Mutating a minibinder against a Streptococcus NTF2 fold immunity protein

The target was an NTF2 fold immunity protein domain-containing protein from Streptococcus, or possibly one domain of it: MKINHFLNFSLDISETKERYLTEKNEEIIEELCQVLVEHSKIESDIFLKHQEINTYKKENNLPTHQTIPGEMELFDEFKEKLTPLAQKHLTDNCYKRGFSASFGSPGTYDFVLEPCRVKFIMKSKAKMFLEFSYGNDFWYHKQFIVKLTESDWKIDKISYRYGSNDDSLHVSRF

The starting binder was a minibinder of 69 residues: LGPNEIAYRRKDVDKVMLALELVEEETGRPLWPSNGVQIDFEGDLMIVELPDPDDRERFKKYADDLIRQ

Structure prediction before any mutation:
Amino acid sequence: MKINHFLNFSLDISETKERYLTEKNEEIIEELCQVLVEHSKIESDIFLKHQEINTYKKENNLPTHQTIPGEMELFDEFKEKLTPLAQKHLTDNCYKRGFSASFGSPGTYDFVLEPCRVKFIMKSKAKMFLEFSYGNDFWYHKQFIVKLTESDWKIDKISYRYGSNDDSLHVSRF
Amino acid sequence: LGPNEIAYRRKDVDKVMLALELVEEETGRPLWPSNGVQIDFEGDLMIVELPDPDDRERFKKYADDLIRQ
């Protein structure tokens, strides 16, 4: 499977019907991973700009919580840069939930660049479930529902849970 | 709003950010932009998502107190 060639992760296909273990579906999973990589790149660029602002605050004895000119514009810039990615790759249902203005290190989707476990479940032609498990002891879980729309596969829902004992699933913004 | 989300007015951003710092100082854990804590802006609203319920309760107490001043 070409996914492991490009991204270094373990794929669990035990709940996917054999007819859905196709090269086409591998390409779709890999395209999803590339969407997450692109988000990660945008987030990293914004985070570095924000670190420059925090360095300026430190050098000028300003409190970190006190916003200065240019700081809030980074949140707007992040949203503006994510907009074309979200418009292209999210369903309308997912898009209207919004997308995050959070930027940090490690980034929200940096797990796609690291060793992780991926559970792939596909039981119908038009819907995929992907769960990425990452971090120490694979404690963090990010889940994606991906749906076929017209001719494009798009992210329809993003959710998270963490811990082996966490039975709560929380809807996430892109 | 989702169950882990708390909404504030955009004008209160400095107080909301200070509230996050106060929780970090109290617990020793970084919050934003770490540990699943997220901030989004929708129009005049600032939305803060804290997955951990204890952090969320501490944060809300600090933020509400600061805004009341």
């Amino acid at each position: 499977m070409k996914i492991n060639h490009f991204l270094n992760f373990s794929l669990d296909i035990s709940e996917t019907k054999e007819r859905y273990l196709t090269e086409k579906n591998e390409e779709i999973i890999e395209e999803l991973c590339q969407v997450l990589v692109e988000h990660s790149k945008i987030e990293s660029d914004i985070f570095l700009k924000h670190q420059e602002i925090n360095t300026y605050k430190k050098e000028n004895n300003l409190p970190t919580h006190q916003t200065i000119p240019g700081e809030m514009e980074l949140f707007d810039e992040f949203k503006e840069k994510l907009t074309p990615l979200a418009q292209k790759h999210l369903t309308d249902n997912c898009y209207k939930r919004g997308f995050s203005a959070s930027f940090g290190s490690p980034g929200t989707y940096d797990f796609v660049l690291e060793p992780c476990r991926v559970k792939f479940i596909m039981k119908s032609k038009a819907k995929m479930f992907l769960e990425f498990s990452y971090g120490n002891d694979f404690w963090y879980h990010k889940q994606f529902i991906v749906k076929l729309t017209e001719s494009d596969w798009k992210i329809d829902k993003i959710s998270y849970r963490y811990g082996s004992n966490d039975d709560s699933l929380h809807v996430s913004r892109f | 709003l989702g169950p882990n989300e708390i909404a504030y007015r955009r004008k209160d951003v400095d107080k909301v950010m200070l509230a996050l710092e106060l929780v970090e100082e109290e617990t020793g854990r970084p919050l934003w932009p770490s540990n699943g804590v997220q901030i989004d802006f929708e129009g005049d609203l600032m939305i803060v998502e804290l997955p951990d319920p204890d952090d969320r309760e501490r944060f809300k107490k600090y933020a509400d107190d600061l805004i009341r001043q």

In the starting model, the binder's first helix lay against target T64, H65, T67 and M72. The loop after it placed W32 and P33 near target H50, F75 and F103. The binder's second strand ran beside target A101 and S102 and offered acidic side chains to target K79 and R173, while binder N4, E49 and P51 gathered around target Y160.

All structures and binding effects described here were model predictions, and experiments might show something different. Each design was compared with the parent sequence, meaning the best one found up to that point. Below, target residues are labeled as such, and all others belong to the binder.

The first design combined L18F, E42G and I47N and was a poorer predicted binder, so it was set aside. L18, on the helix, had rested against target H65. E42, on the second strand, had formed a salt bridge with target R173, which I47 on the third strand only grazed. The mutant could not be placed reliably on the target, so its contacts were unknown. Glycine removed a charge and tends to destabilize strands, which may have contributed.

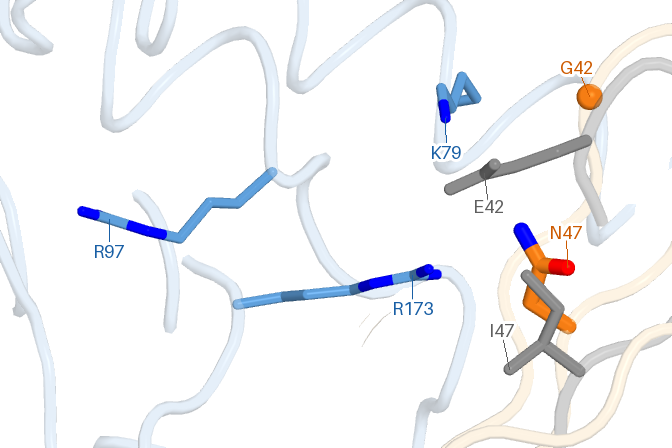
E42G and I47N near target K79, R97 and R173, with old side chains in gray, new ones in orange and target residues in blue. Here and below, any dashes link polar atoms that lie close in one sampled model; only those that persist from model to model count as bonds in the text.

I39R with P51F was predicted to be harmful. I39, on the second strand, had hydrogen bonded through its backbone to target A101 and S102, and the loop residue P51 had sat against target Y160 and Y162. No dependable model of the new complex emerged. Arginine can make the same backbone bonds as isoleucine, so any trouble at 39 more likely came from its length or charge, though the bulky F51 could equally have been responsible.

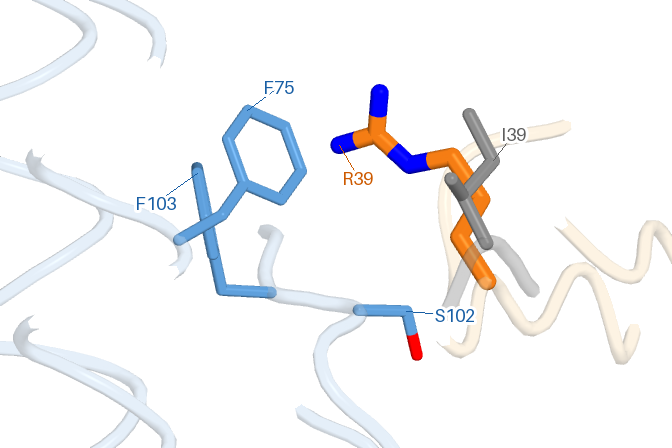
I39R beside target F75, S102 and F103.

M17Y and D40Y together were predicted to boost binding, and both entered the parent sequence. On the helix, M17 had touched target H65, whereas Y17 reached target T67 as well. On the second strand, D40 had formed salt bridges with target K79 and R173, and Y40 instead lay against target S100 and R173. Flat aromatic rings pack well against histidine and arginine, so either mutation was a plausible source of the gain.

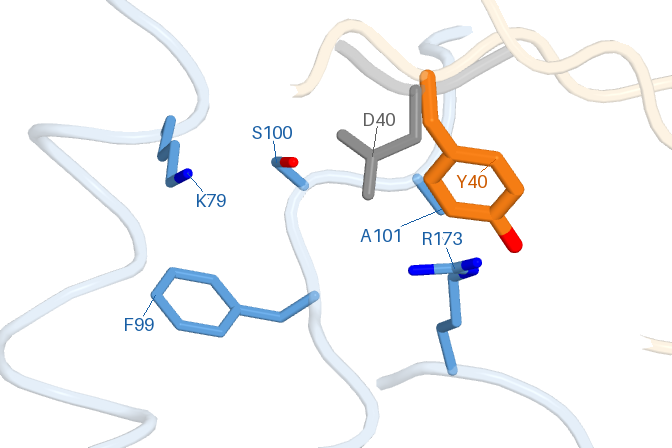
D40Y among target K79, F99, S100, A101 and R173.

The next design, Y17F with Y40D, was predicted to be harmless but no improvement, and the parent sequence stayed. F17 covered target H65 and T67 as tyrosine had, and D40 recovered its salt bridges to target K79 and R173. This design differed from the start only by phenylalanine at 17, yet it roughly matched the improved parent. That suggested the ring at 17 supplied much of the earlier gain without needing a hydroxyl.

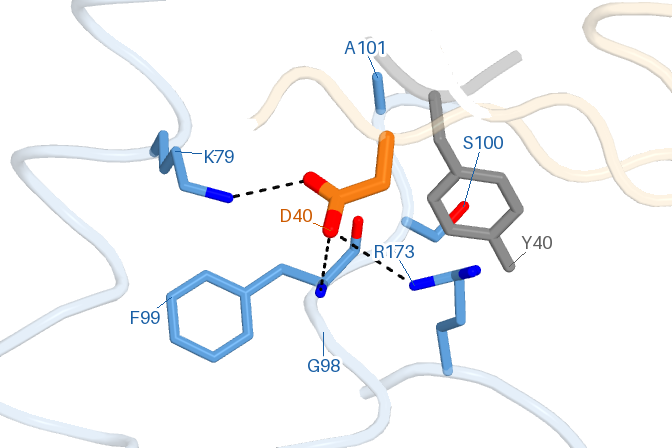
Y40D with target K79, F99, S100 and R173.

D14H, L18T and Q38V were computed to be strongly unfavorable. D14, on the helix, had hydrogen bonded to the backbone and side chain of target T67 while touching target Q66. L18 had contacted target H65, and Q38, on the second strand, had hydrogen bonded to target T108. The mutant's position on the target was uncertain. A short carboxylate is well suited to accepting bonds from a backbone amide and a nearby hydroxyl, and histidine probably could not copy that, although the other mutations may have shared the blame.

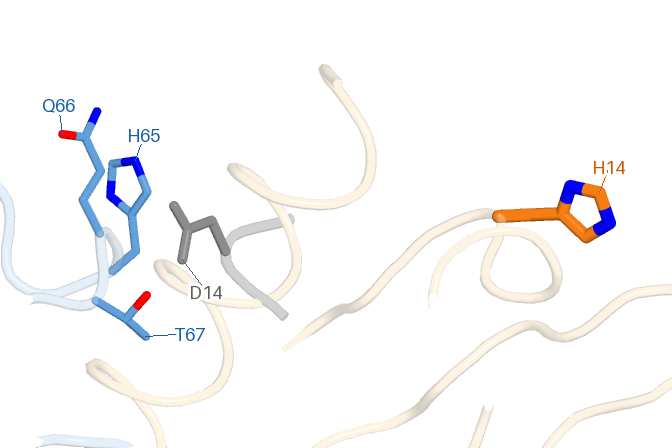
D14H, overlaid on the parent's pose, near target H65, Q66 and T67.

Pairing E21S with P51I was predicted to diminish binding. E21 had reached from the helix to hydrogen bond with target T64 and the backbone of target H65, but the shorter serine made no lasting contact. I51 still lay against target Y160 and Y162 and added a backbone hydrogen bond to the latter. Y17 also lost touch with target H65, so a loosened helix was a reasonable explanation, without clearing P51I.

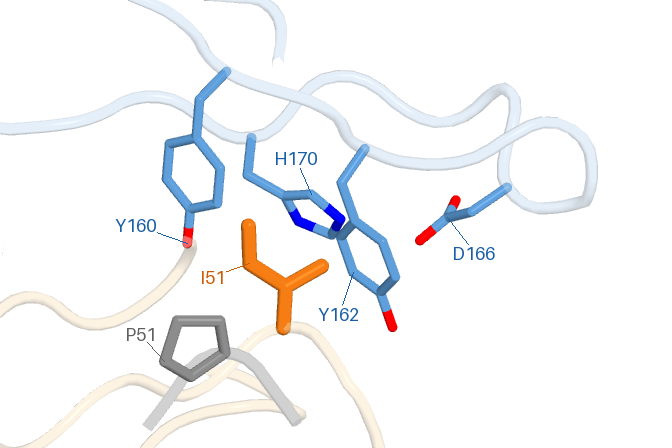
P51I next to target Y160, Y162, D166 and H170.

A design carrying L18F and E42R was a much poorer predicted binder. It gave no trustworthy bound structure, but E42 had been paired with target R173, and arginine there would have set like charges side by side. The first design had also contained L18F and fared less badly with glycine at 42. That was consistent with repulsion, although the two designs differed elsewhere too.

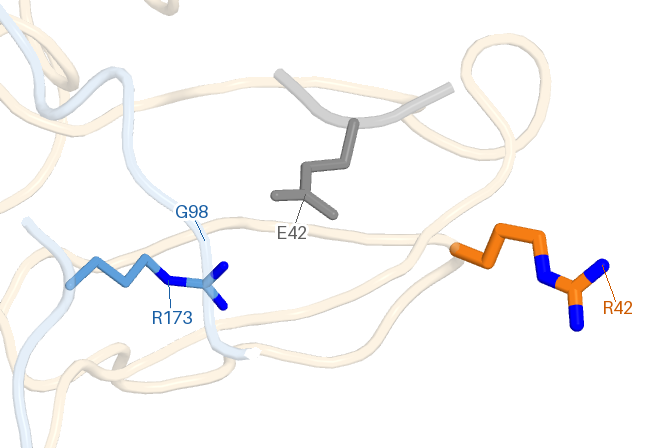
E42R, superimposed on the parent's pose, with target G98 and R173.

Y40D combined with P51I was computed to be unfavorable. In the parent, Y40 had contacted target S100 and R173, and P51 target Y160 and Y162; what replaced these contacts could not be determined. Since Y40D had been tolerated alongside Y17F, suspicion fell on P51I. Proline both stiffens a loop and stacks well on aromatic rings, a combination isoleucine lacks.

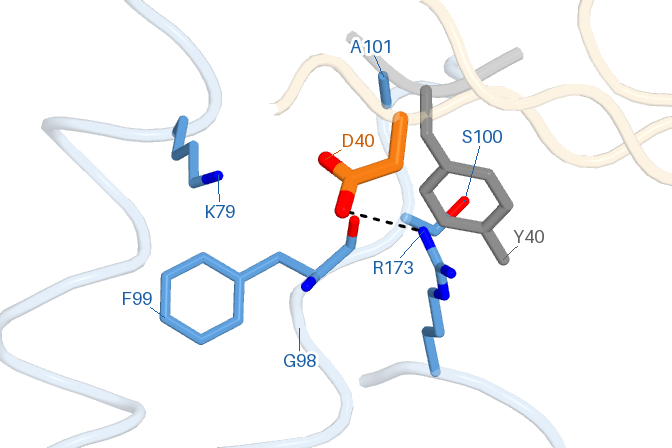
Y40D amid target K79, G98, F99, S100, A101 and R173.

E24S, E26Q and Q38R were predicted to be helpful, and all three were carried forward. Helix positions 24 and 26 had no persistent contact with the target before or after. R38 gave up the hydrogen bond that glutamine had made to target T108 and only brushed target S102 and T108, while P33 shifted from target G104 to target H50. These contacts did not explain the gain.

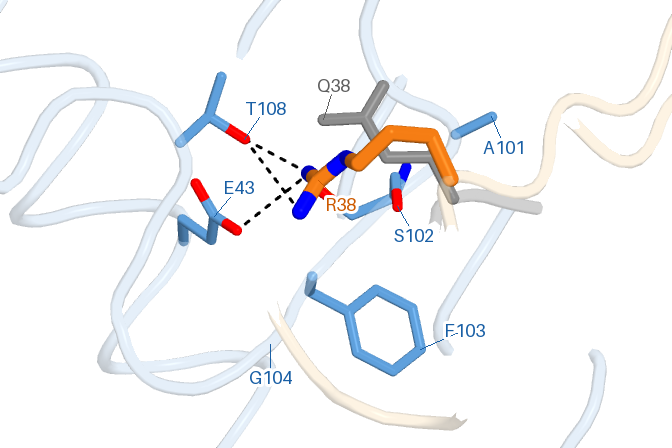
Q38R near target S102, F103, G104 and T108.

With D14S and P51V, binding was predicted to diminish sharply. S14 hydrogen bonded to the backbone of target H65, abandoning aspartate's hold on target Q66 and T67. V51 stayed against target Y160 and Y162. Farther away, W32, P33 and I39 each lost some packing. The loss at target T67 again pointed to D14 as an anchor, though removing the proline may have added to the cost.

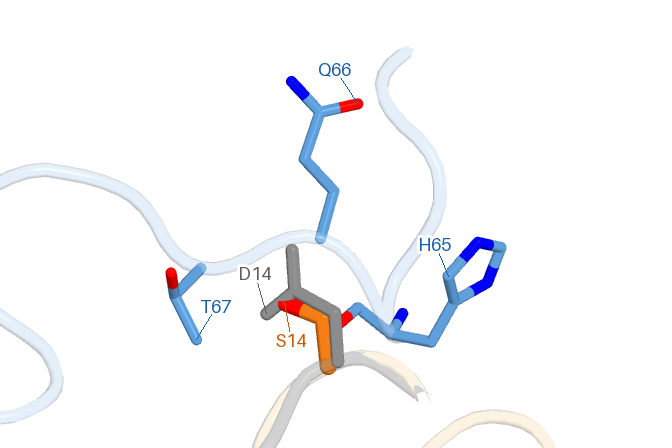
D14S beside target H65, Q66 and T67.

S34T and G36L, both in the loop before the second strand, gave a better predicted binder that became the parent sequence. S34 had only skimmed target G104 and S105, whereas T34 settled against target S105. L36 made glancing contact with target Y140, where glycine had made no steady contact. Between them, the unchanged N35 gained hydrogen bonds to the backbone of target P106 and G107. A branched threonine and the loss of a flexible glycine may have shaped this loop to fit the target's.

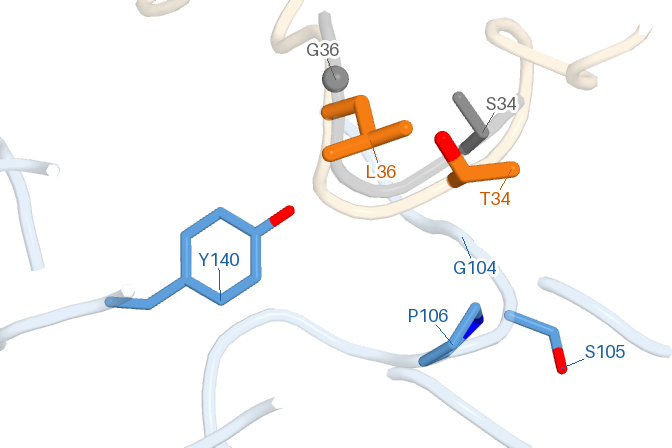
S34T and G36L with target G104, S105, P106 and Y140.

The combination of E21S, L36E and Y40D was predicted to be very harmful. Serine at 21 again lost the bonds to target T64 and H65. E36 found a hydrogen bond to target Y140, but its neighbor N35 lost its backbone bond to target P106. D40 exchanged packing against target R173 for a salt bridge with target K79. The new polar contacts apparently could not offset the disturbance to helix and loop.

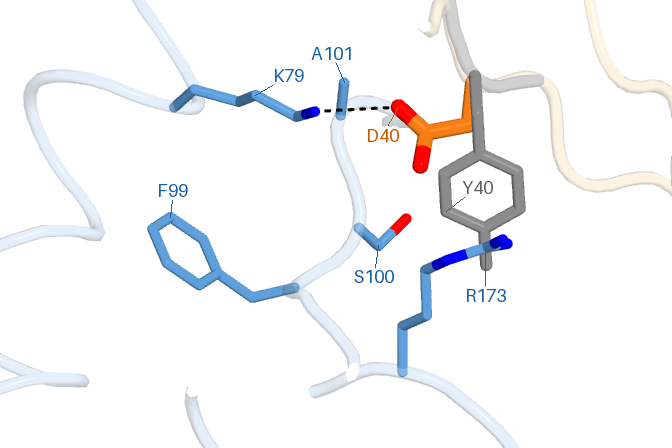
Y40D alongside target K79, F99, S100, A101 and R173.

P33S, N35I and P51I produced a poorer predicted binder. In the parent, P33 had nestled against target F47 and H50 and shared a backbone hydrogen bond with target S105, but S33 hardly reached the target. I35 touched target P106, Y134 and Y140 at the expense of asparagine's bonds to the target backbone, and W32 rearranged. I51 kept its contact with target Y160 and Y162. Greasy contact may have been a poor substitute for the loop's close fit, though the mutations could not be separated.

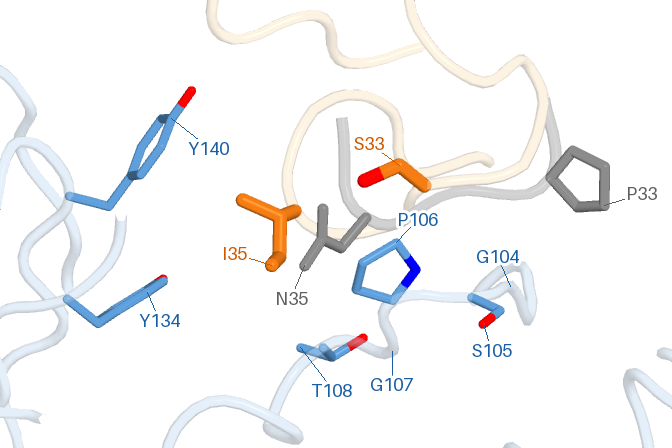
N35I and P33S near target S105, P106, G107, Y134 and Y140.

V13A, E21D and I47F were computed to be highly unfavorable. V13, on the helix, had fitted against target T67 and M72, E21 had bonded to target T64 and H65, and I47 had lain at the fringe of target R173. With no reliable complex to inspect, the cause remained a guess. Alanine would fill less space, aspartate would keep glutamate's charge with less reach, and phenylalanine might have crowded the binder's own fold.

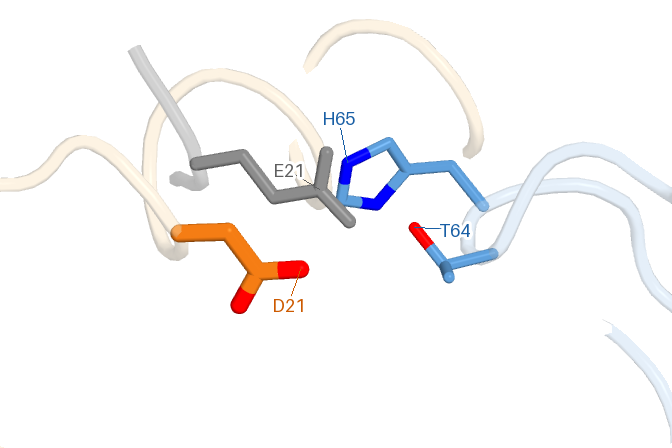
E21D next to target T64 and H65.

N4G together with Y17W was predicted to diminish binding greatly. N4, in a loop near the binder's amino terminus, had hydrogen bonded to target Y160 and touched target H170, and glycine kept only faint contact with the former. W17 stayed on target H65 but swapped target T67 for target F75, which I39 ceased to touch. The larger ring may have intruded on the strand's packing, on top of the loss at position 4.

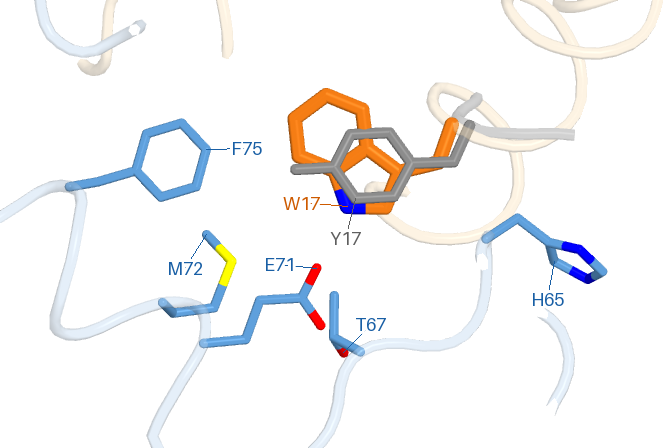
Y17W among target H65, T67, E71, M72 and F75.

Y17W appeared again with R38F, and this design was a far poorer predicted binder. W17 spread beyond target H65 and T67 to target E71, M72 and F75. In this parent, unlike in the design that introduced it, R38 hydrogen bonded to target S100 and S172 and to the backbone of target R173 and F174. F38 could donate no such bonds and simply leaned on target T108. Losing that network probably mattered, and the two Y17W designs suggested that a broader ring was not necessarily a better fit.

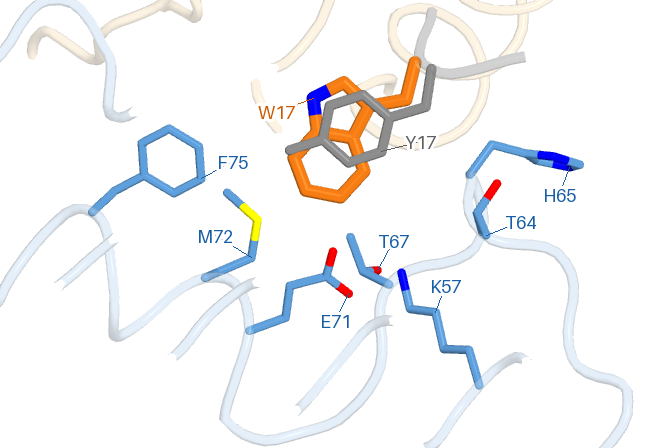
Y17W with target T64, H65, T67, E71, M72 and F75.

D14Y and E21T were predicted to be severely harmful. They removed the helix carboxylates that had bonded to target T67 and to target T64 and H65, respectively, and the mutant had no well-defined position on the target. Tyrosine was probably too large for aspartate's role, and threonine too short for glutamate's.

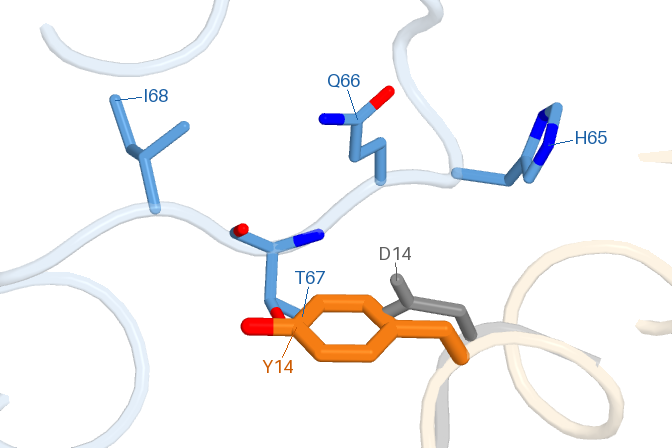
D14Y, laid onto the parent's pose, near target H65, Q66, T67 and I68.

The best design overall carried M17Y, E24S, E26Q, S34T, G36L, Q38R and D40Y. It was a far better predicted binder than the start, and its interface was modelled with confidence.

Its sequence was: LGPNEIAYRRKDVDKVYLALELVSEQTGRPLWPTNLVRIYFEGDLMIVELPDPDDRERFKKYADDLIRQ

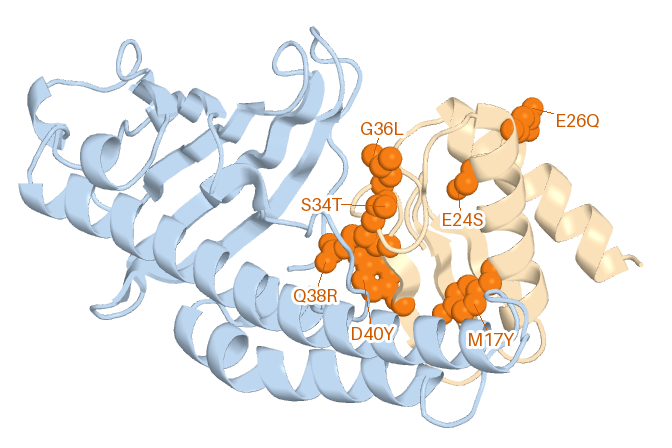
The whole final complex, with the target in pale blue, the binder in pale orange and side chains that differ from the start as orange spheres.

Taken together, the predictions favored a helix that gripped target T64 to T67 with aspartate at 14, glutamate at 21 and tyrosine or phenylalanine at 17, supported by the aliphatic V13 and L18. They favored hydrophobic W32, I39 and F41 against target F75, and a loop with P33, T34, N35 and L36 that followed the backbone of target S105 to G107. Around target R173, the favored arrangement had arginine at 38 to donate hydrogen bonds and glutamate at 42 for a salt bridge, while 40 appeared to accept tyrosine or aspartate. N4, E49 and P51 held the patch around target Y160.

The predictions disfavored every design that replaced D14, E21, E42 or P51, as well as those with tryptophan at 17, phenylalanine or threonine at 18, or a hydrophobic residue at 38. Because mutations came in groups, these were patterns rather than verdicts on single residues. Across them, preserving hydrogen bonds to the target's exposed loop backbone was a better guide to predicted binding than adding side-chain bulk.